# Tuning an antibody against ferrous iron transport protein A

The target is archaeal ferrous iron transport protein A: MNSRYERLSNAPENLELKIVRINSRNPIVRRKLMDLGLLPGTKVKIVRRAPLGDPIEISVKGYQLSLRICEAEHVIVAENGKVKQHDSTSFPKRR

The starting antibody Fv, with each chain numbered sequentially: VH: EVQLVESGGGLVQPGGSLRLSCATSGFNVGEYWMSWVRQAPGKGLVWIGEVEPYFSGTNYTPSLKDQFTISRDNAKNTLYLQMNSLRAEDTAVYYCTRVDFDDELGTGYYKVYWGQGTLVTVSS VL: DIQMTQSPSSLSASVGDRVTITCRASQDIRKYLNWYQQKPGKAPKLLIYYTSTLQSGVPSRFSGSGSGTDFTFTISSLQPEDIATYYCQQALSDYDTFGQGTKLEIK

Computed backbone of the complex, before any changes:
């Protein structure tokens, strides 16, 4: 089970992944990443890493952006089709 | 229905160890932030620590981190609290919680599900 | 570490009174501040999150305000069922911190 999920910061380059959630206790960090479009269900791919490994450039929603490793480590991903995910259009909601 | 049921409390001698369990149902324990909170009789709430969803990362109240270990068994849908070197001041009701938060649109959304608690008494 | 200080530690009020409890954070926590109610023998119940947002089903006589380091919890007209201990909690940092609690009694 745990091997089916990965932090975006550790993901291989050029592999299409799906965002599962943002794993951060800090609401400011979560808000920032969500404002960048890094929402559950969103497809993402690492396009390249800087020579020292930080930052990484990712492709998301038809555009590219740069993330620091300290940001990307909070983004949890899975390979497309390997893991059942929560509703791709929603975050945890009142039940 | 979300349910959390703590167990394993009881009487333990000073210096002893005890492992508490939190049996969960209605959700997958490995997909949510899970934490432990305690309350000594007549005293306030003390947050102990948490485990992150999907991985095994933990955070603890700094003064408690050497004494307590939180773990999770996803196959049994159960959260654990390992308590070591117990002292009289560790006497408390211990609650497990599931914490949901979602900061979409800056709402600061926060919801907590509580178990009923289990009493640990540290006494000679 | 973010320390949360509640005031007062206890108070008595009459039914119908306006009740005010304050909570001070040792650092700027913006609006990431929650309020809980705990009745004897029961687990705590979240009433207010993000300073001022009422949890579903919470009566409108409860309210919260503040930002930064200074926060206020108010019951506009005290009811008998509001006898409880009230806790603030910061929700900004890597670990949650509760205030020490305010015990509310009816005169």
């Amino acid at each position: 089970m745990n091997s089916r999920y990965e932090r975006l910061s550790n993901a291989p380059e050029n592999l299409e992944l799906k965002i599962v959630r943002i794993n951060s206790r800090n609401p400011i960090v979560r808000r920032k990443l969500m404002d960048l479009g890094l929402l559950p269900g969103t497809k993402v791919k690492i396009v390249r890493r800087a020579p020292l490994g930080d930052p990484i450039e990712i492709s998301v929603k038809g555009y590219q952006l740069s993330l620091r490793i300290c940001e990307a480590e909070h983004v949890i991903v899975a390979e497309n089709g390997k893991v059942k995910q929560h509703d791709s259009t929603s975050f945890p909601k009142r039940r | 229905e979300v349910q959390l049921v703590e167990s394993g409390g009881g009487l333990v001698q000073p210096g002893g160890s005890l492992r508490l369990s939190c049996a969960t149902s209605g959700f997958n324990v490995g997909e949510y932030w899970m934490s432990w909170v305690r309350q000594a009789p007549g005293k306030g709430l003390v947050w102990i620590g948490e485990v992150e969803p999907y991985f095994s990362g933990t955070n603890y109240t700094p003064s408690l981190k050497d004494q307590f270990t939180i773990s999770r068994d996803n196959a049994k849908n159960t959260l654990y609290l390992q308590m070591n070197s117990l002292r009289a001041e560790d006497t408390a009701v211990y609650y497990c919680t599931r914490v949901d938060f979602d900061d979409e649109l800056g709402t600061g959304y926060y919801k907590v599900y509580w178990g009923q608690g289990t009493l640990v008494t540290v006494s000679s | 570490d973010i320390q949360m200080t509640q005031s007062p530690s206890s108070l008595s009020a009459s039914v119908g009174d306006r009740v005010t409890i304050t909570c001070r954070a040792s650092q700027d926590i913006r609006k990431y501040l929650n309020w809980y109610q705990q009745k004897p023998g029961k687990a705590p119940k979240l009433l207010i999150y993000y300073t001022s947002t009422l949890q579903s089903g919470v009566p409108s006589r409860f309210s919260g305000s503040g930002s930064g380091t200074d926060f206020t919890f108010t019951i506009s007209s005290l009811q008998p069922e509001d006898i409880a201990t009230y806790y603030c909690q910061q929700a900004l940092s890597d670990y949650d911190t509760f205030g020490q609690g305010t015990k509310l009694e009816i005169k």

All structures and outcomes here are computed predictions, untested by experiment.

## Heavy E to F at position 52, light L to Q at position 92

Problem: Heavy E52 salt-bridges target R7 and hydrogen-bonds to N23, while light L92 rests against target P27 and I28. Are these mutations predicted to strengthen engagement?

Solution: No, predicted engagement is far weaker, with no reliable pose. Losing either the charge pair or the hydrophobic contact could be responsible. The starting design remains the incumbent.

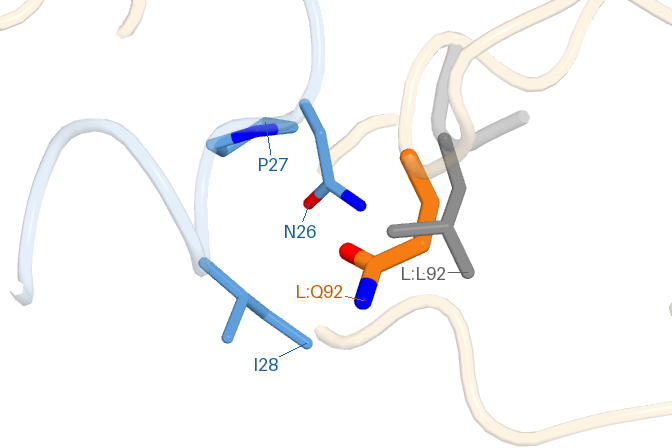
Light L to Q at position 92 near target P27 and I28, with old side chains gray, new ones orange and target residues blue. Dashes in these pictures mark polar contacts in a single prediction; the text goes by what most predictions agree on, which may be fewer bonds.

## Light S to H at position 93

Problem: Light S93 grazes target R25. What does this mutation do to the modelled interaction?

Solution: Nothing notable, so the incumbent stays. Light H93 gains a backbone hydrogen bond to target R25, which apparently adds little.

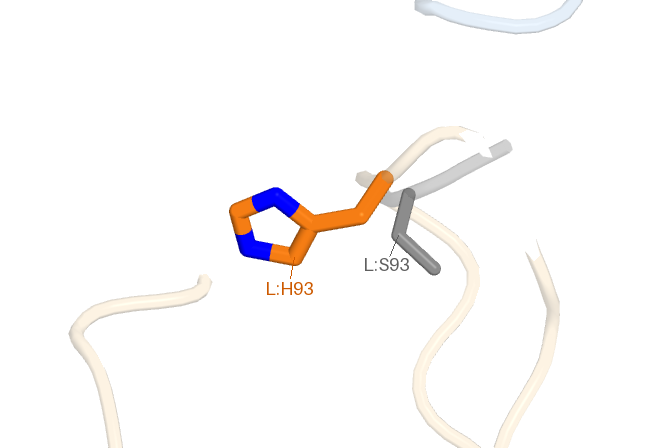
Light S to H at position 93, with no target residue close enough to draw.

## Heavy E to P at position 52, F to L at 55, F to R at 101; light Y to F at 32

Problem: Besides heavy E52's polar contacts, heavy F55 touches target E6, R7 and I76, heavy F101 touches target R25 and R30, and light Y32 meets target P27. With these mutations, would predicted binding get stronger?

Solution: No, it would weaken sharply, and no dependable pose emerges. Removing an acid and adding an arginine plausibly suits this positively charged surface poorly.

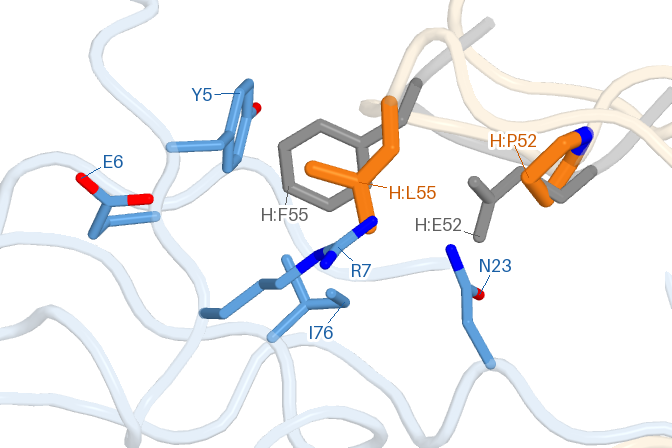
Heavy E to P at position 52 and F to L at 55, near target R7, N23 and I76.

## Heavy Y to M at position 32, F to S at 101; light Y to P at 32, S to K at 93

Problem: Heavy Y32 and light S93 only brush the target, while heavy F101 lies against its R25 and R30, and light Y32 against its P27. Is this mutant expected to engage more strongly?

Solution: No, much less strongly. The pose moves, heavy S101 scarcely reaches target R30, and light L92 loses target P27 and I28. Smaller side chains probably leave the interface underfilled.

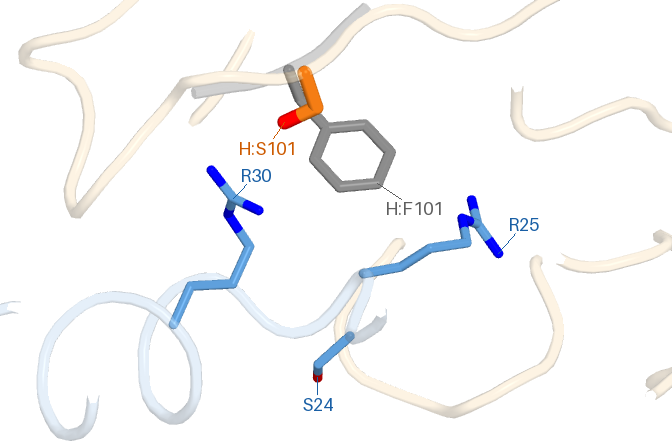
Heavy F to S at position 101, near target R25 and R30.

## Heavy P to H at position 53, G to T at 106; light Y to G at 32, D to S at 94

Problem: Heavy P53 nestles against target R21 and N23, with a backbone hydrogen bond to N23. Light Y32 covers target P27, and the other two are marginal. What happens to the predicted interaction?

Solution: It loosens greatly, leaving no trustworthy pose. The proline may hold its loop in shape, though no mutation is tested alone.

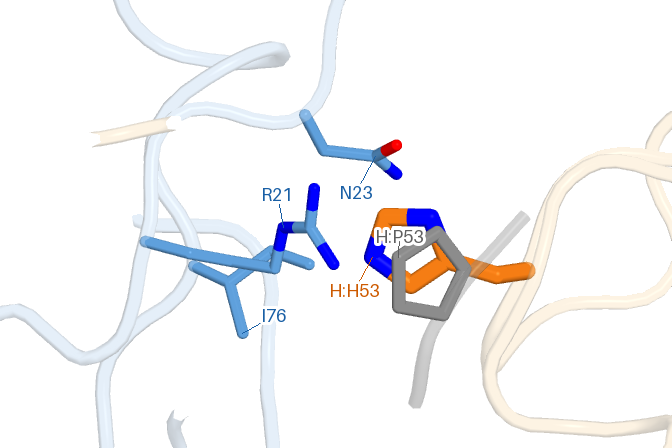
Heavy P to H at position 53, near target R21 and N23.

## Heavy P to N at position 53, F to L at 55, Y to D at 109; light L to I at 92

Problem: Heavy P53 and F55 contact the target around N23 and R7, heavy Y109 skims target K93, and light L92 touches target P27 and I28. Would these mutations strengthen modelled binding?

Solution: No, it would weaken severely, again without a credible pose. Losing the proline is a recurring suspect, but remains unproven.

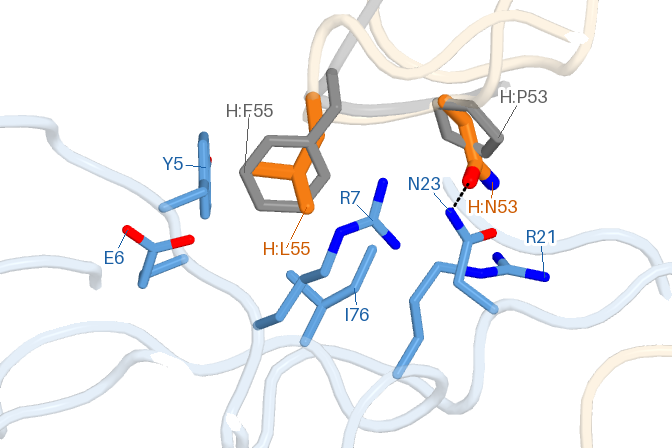
Heavy P to N at position 53 and F to L at 55, near target R7, R21 and N23.

## Heavy Y to F at position 54

Problem: Heavy Y54 lies against target Y5, V20 and R21 and hydrogen-bonds to H86. Is phenylalanine predicted to engage more strongly?

Solution: No, about as strongly, so the incumbent stays. The ring keeps its packing and adds target I76, suggesting that the hydroxyl is dispensable.

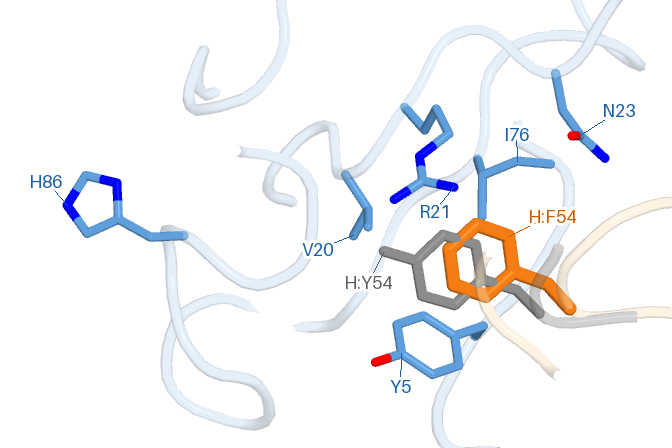
Heavy Y to F at position 54, among target Y5, V20, R21 and H86.

## Heavy E to Q at position 52, F to N at 55; light R to G at 30, Y to F at 32

Problem: Heavy E52 and F55 both contact target R7, while light R30 and Y32 touch target I28 and P27, respectively. How does the computed interaction respond?

Solution: It loosens drastically. In a shifted pose, heavy N55 hydrogen-bonds to target N23, but neutral heavy Q52 has no salt bridge, and light G30 and L92 miss target I28. Both losses likely hurt.

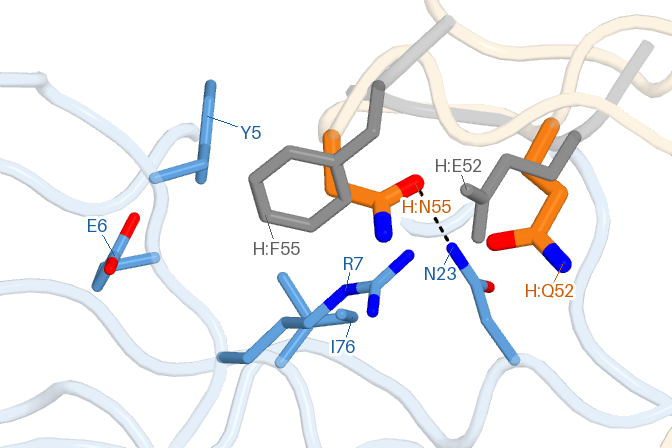
Heavy E to Q at position 52 and F to N at 55, near target R7 and N23.

## Light Y to E at position 95

Problem: Light Y95 makes only glancing contact with target R25. With glutamate here, would predicted binding get stronger?

Solution: No, it would stay about the same, and the incumbent stands. Heavy Y110 gains a hydrogen bond to target R25, but light E95 makes no lasting contact. A nearby acid does not guarantee a salt bridge.

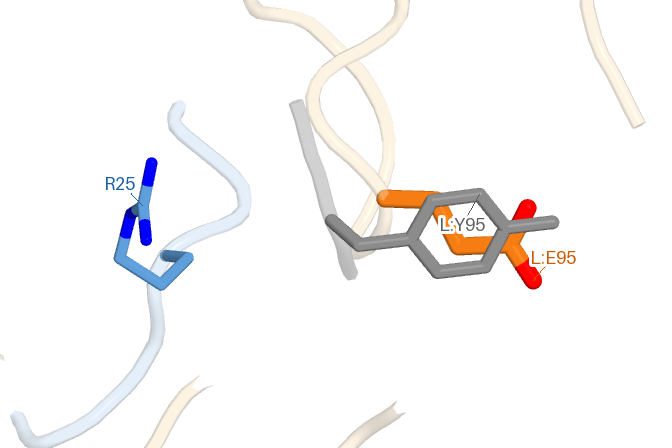
Light Y to E at position 95, near target R25.

## Heavy L to E at position 105, Y to L at 109

Problem: Heavy L105 brushes target R31, and heavy Y109 brushes target K93. Is this mutant expected to engage more strongly?

Solution: Yes, more strongly, and it becomes the incumbent. The pose adjusts, heavy E105 makes a backbone hydrogen bond to target R31, and heavy L109 grazes target R30. Negative charge may suit this arginine-bearing helix, though either mutation could explain the gain.

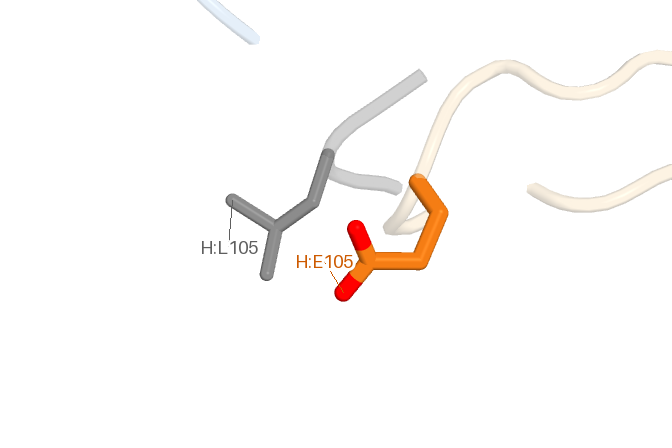
Heavy L to E at position 105, with no target residue close enough to draw.

## Heavy G to N at position 106, Y to Q at 110; light Y to D at 32, Y to Q at 50

Problem: Heavy Y110 leans on target R94 and light Y32 on target P27, while heavy G106 and light Y50 skim target R31. What do these mutations do to the modelled interaction?

Solution: They loosen it greatly. Heavy Q110 and light Q50 lose contact, and heavy D103 loses a salt bridge to target R21. New contacts in the shifted pose apparently cannot compensate.

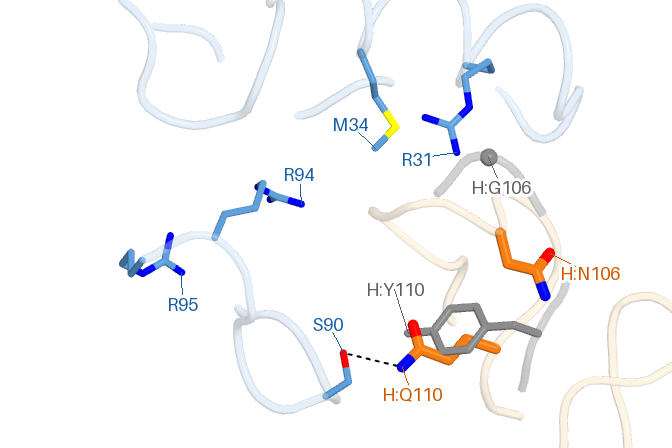
Heavy G to N at position 106 and Y to Q at 110, near target R31 and R94.

## Heavy F to L at position 55

Problem: Heavy F55 now sits against target Y5, E6, R7 and I76. With this mutation alone, would predicted binding get stronger?

Solution: Yes, it would, giving a new incumbent. Leucine keeps all four neighbors and perhaps fits better, although the pose shifts and some contacts elsewhere vanish, so contacts alone cannot explain the gain. Earlier losing mutants with this leucine probably suffered from their other mutations.

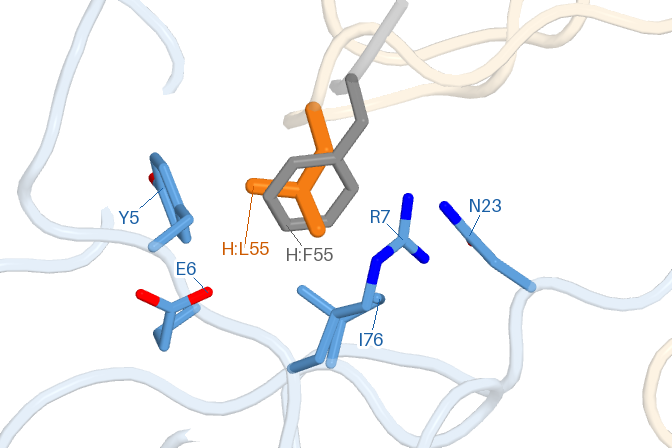
Heavy F to L at position 55, among target Y5, E6, R7 and I76.

## Heavy W to Y at position 33, V to I at 99, F to L at 101; light T to A at 51

Problem: Heavy W33 touches target N23 and S24, and heavy F101 touches target R25 and R30. The other two make no persistent contact. Is stronger engagement predicted?

Solution: Yes, and this mutant becomes the incumbent. As the pose shifts, heavy Y33 hydrogen-bonds to the target S24 backbone and joins heavy I99 and L101 against target R25. Light A51 stays out of contact. A snugger fit around that arginine may outweigh polar contacts lost elsewhere.

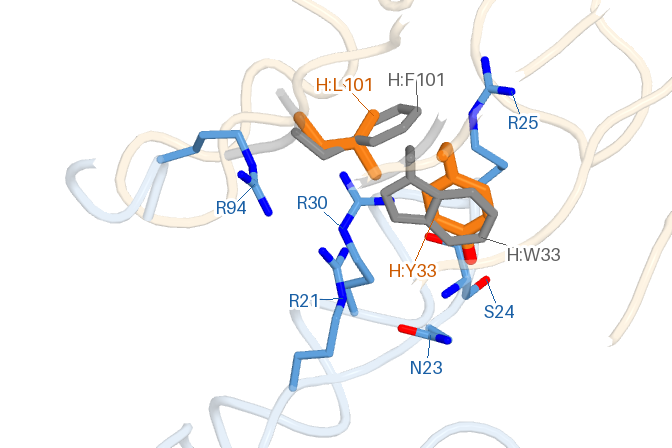
Heavy W to Y at position 33 and F to L at 101, near target S24, R25 and R30.

## Heavy F to Y at position 27, Y to P at 33, G to Y at 108; light Y to E at 32

Problem: Heavy Y33 holds target N23 through R25, and light Y32 covers target P27 and I28. Heavy G108 grazes the target, while heavy F27 has no stable contact. What happens to the predicted interaction?

Solution: It loosens dramatically, with no convincing pose. Removing two contacting rings and adding bulk at a glycine are both plausible causes.

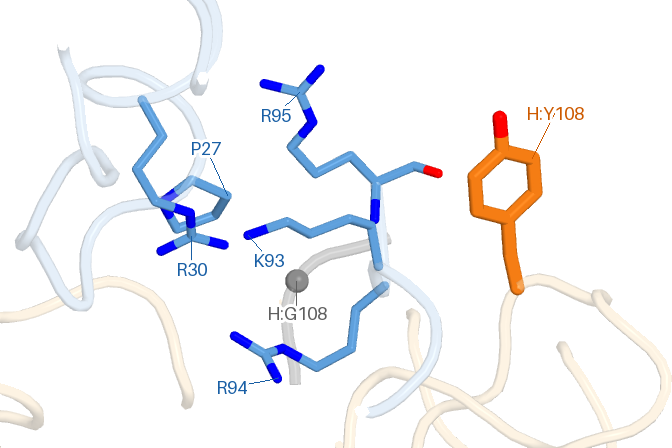
Heavy G to Y at position 108, laid onto the incumbent's pose near target P27, R30 and R94.

## Heavy Y to W at position 33, L to F at 101; light R to G at 30, Y to F at 32

Problem: Heavy Y33 and L101 flank target R25, while light R30 and Y32 both touch target I28. Would these mutations strengthen computed binding?

Solution: No, it would weaken. Light F32 keeps its contacts, but heavy W33 lacks the hydrogen bond to target S24, heavy F101 misses target R25, and light G30 leaves target I28. These losses probably share the blame.

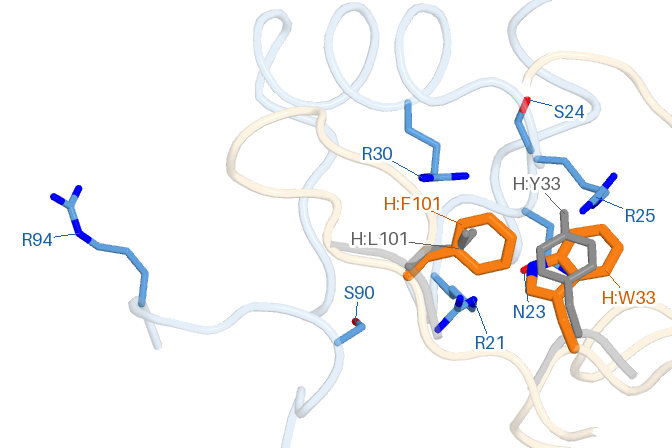
Heavy Y to W at position 33 and L to F at 101, near target S24, R25 and R30.

## What this target wants

The best design carries heavy Y33, L55, I99, L101, E105 and L109, plus light A51. It has a confidently modelled interface and is predicted to bind far better than the start: VH: EVQLVESGGGLVQPGGSLRLSCATSGFNVGEYYMSWVRQAPGKGLVWIGEVEPYLSGTNYTPSLKDQFTISRDNAKNTLYLQMNSLRAEDTAVYYCTRIDLDDEEGTGLYKVYWGQGTLVTVSS VL: DIQMTQSPSSLSASVGDRVTITCRASQDIRKYLNWYQQKPGKAPKLLIYYASTLQSGVPSRFSGSGSGTDFTFTISSLQPEDIATYYCQQALSDYDTFGQGTKLEIK

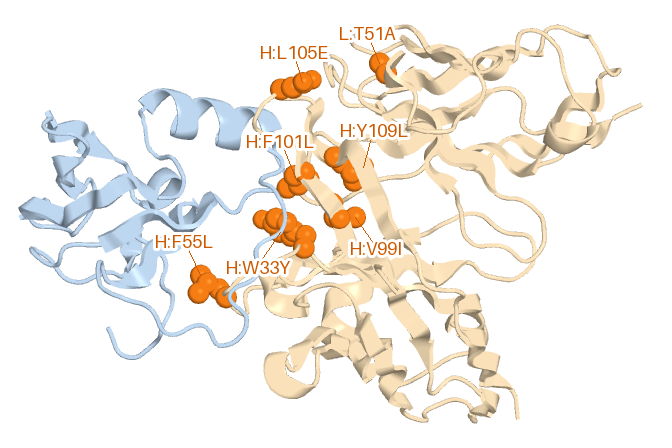
The final complex, with the target pale blue, the binder pale orange and changed side chains as orange spheres.

The predictions favor acids facing the target's arginines: heavy E52 for R7, heavy D103 for target R30, and heavy E50 and light D96 for target R25. They also favor surrounding target R25 with tyrosine at heavy 33 and aliphatic side chains at heavy 99 and 101.

Nearby, the favored pattern is proline at heavy 53, an aromatic ring at heavy 54 and leucine at heavy 55. Light R30, Y32 and L92 cover the target's hydrophobic P27 and I28 patch, and heavy Y110 meets target R94.

The predictions argue against removing the charge at heavy 52, replacing heavy P53, or putting small or charged residues at heavy 101 and light 32. These warnings all come from combined mutations, so individual blame remains uncertain.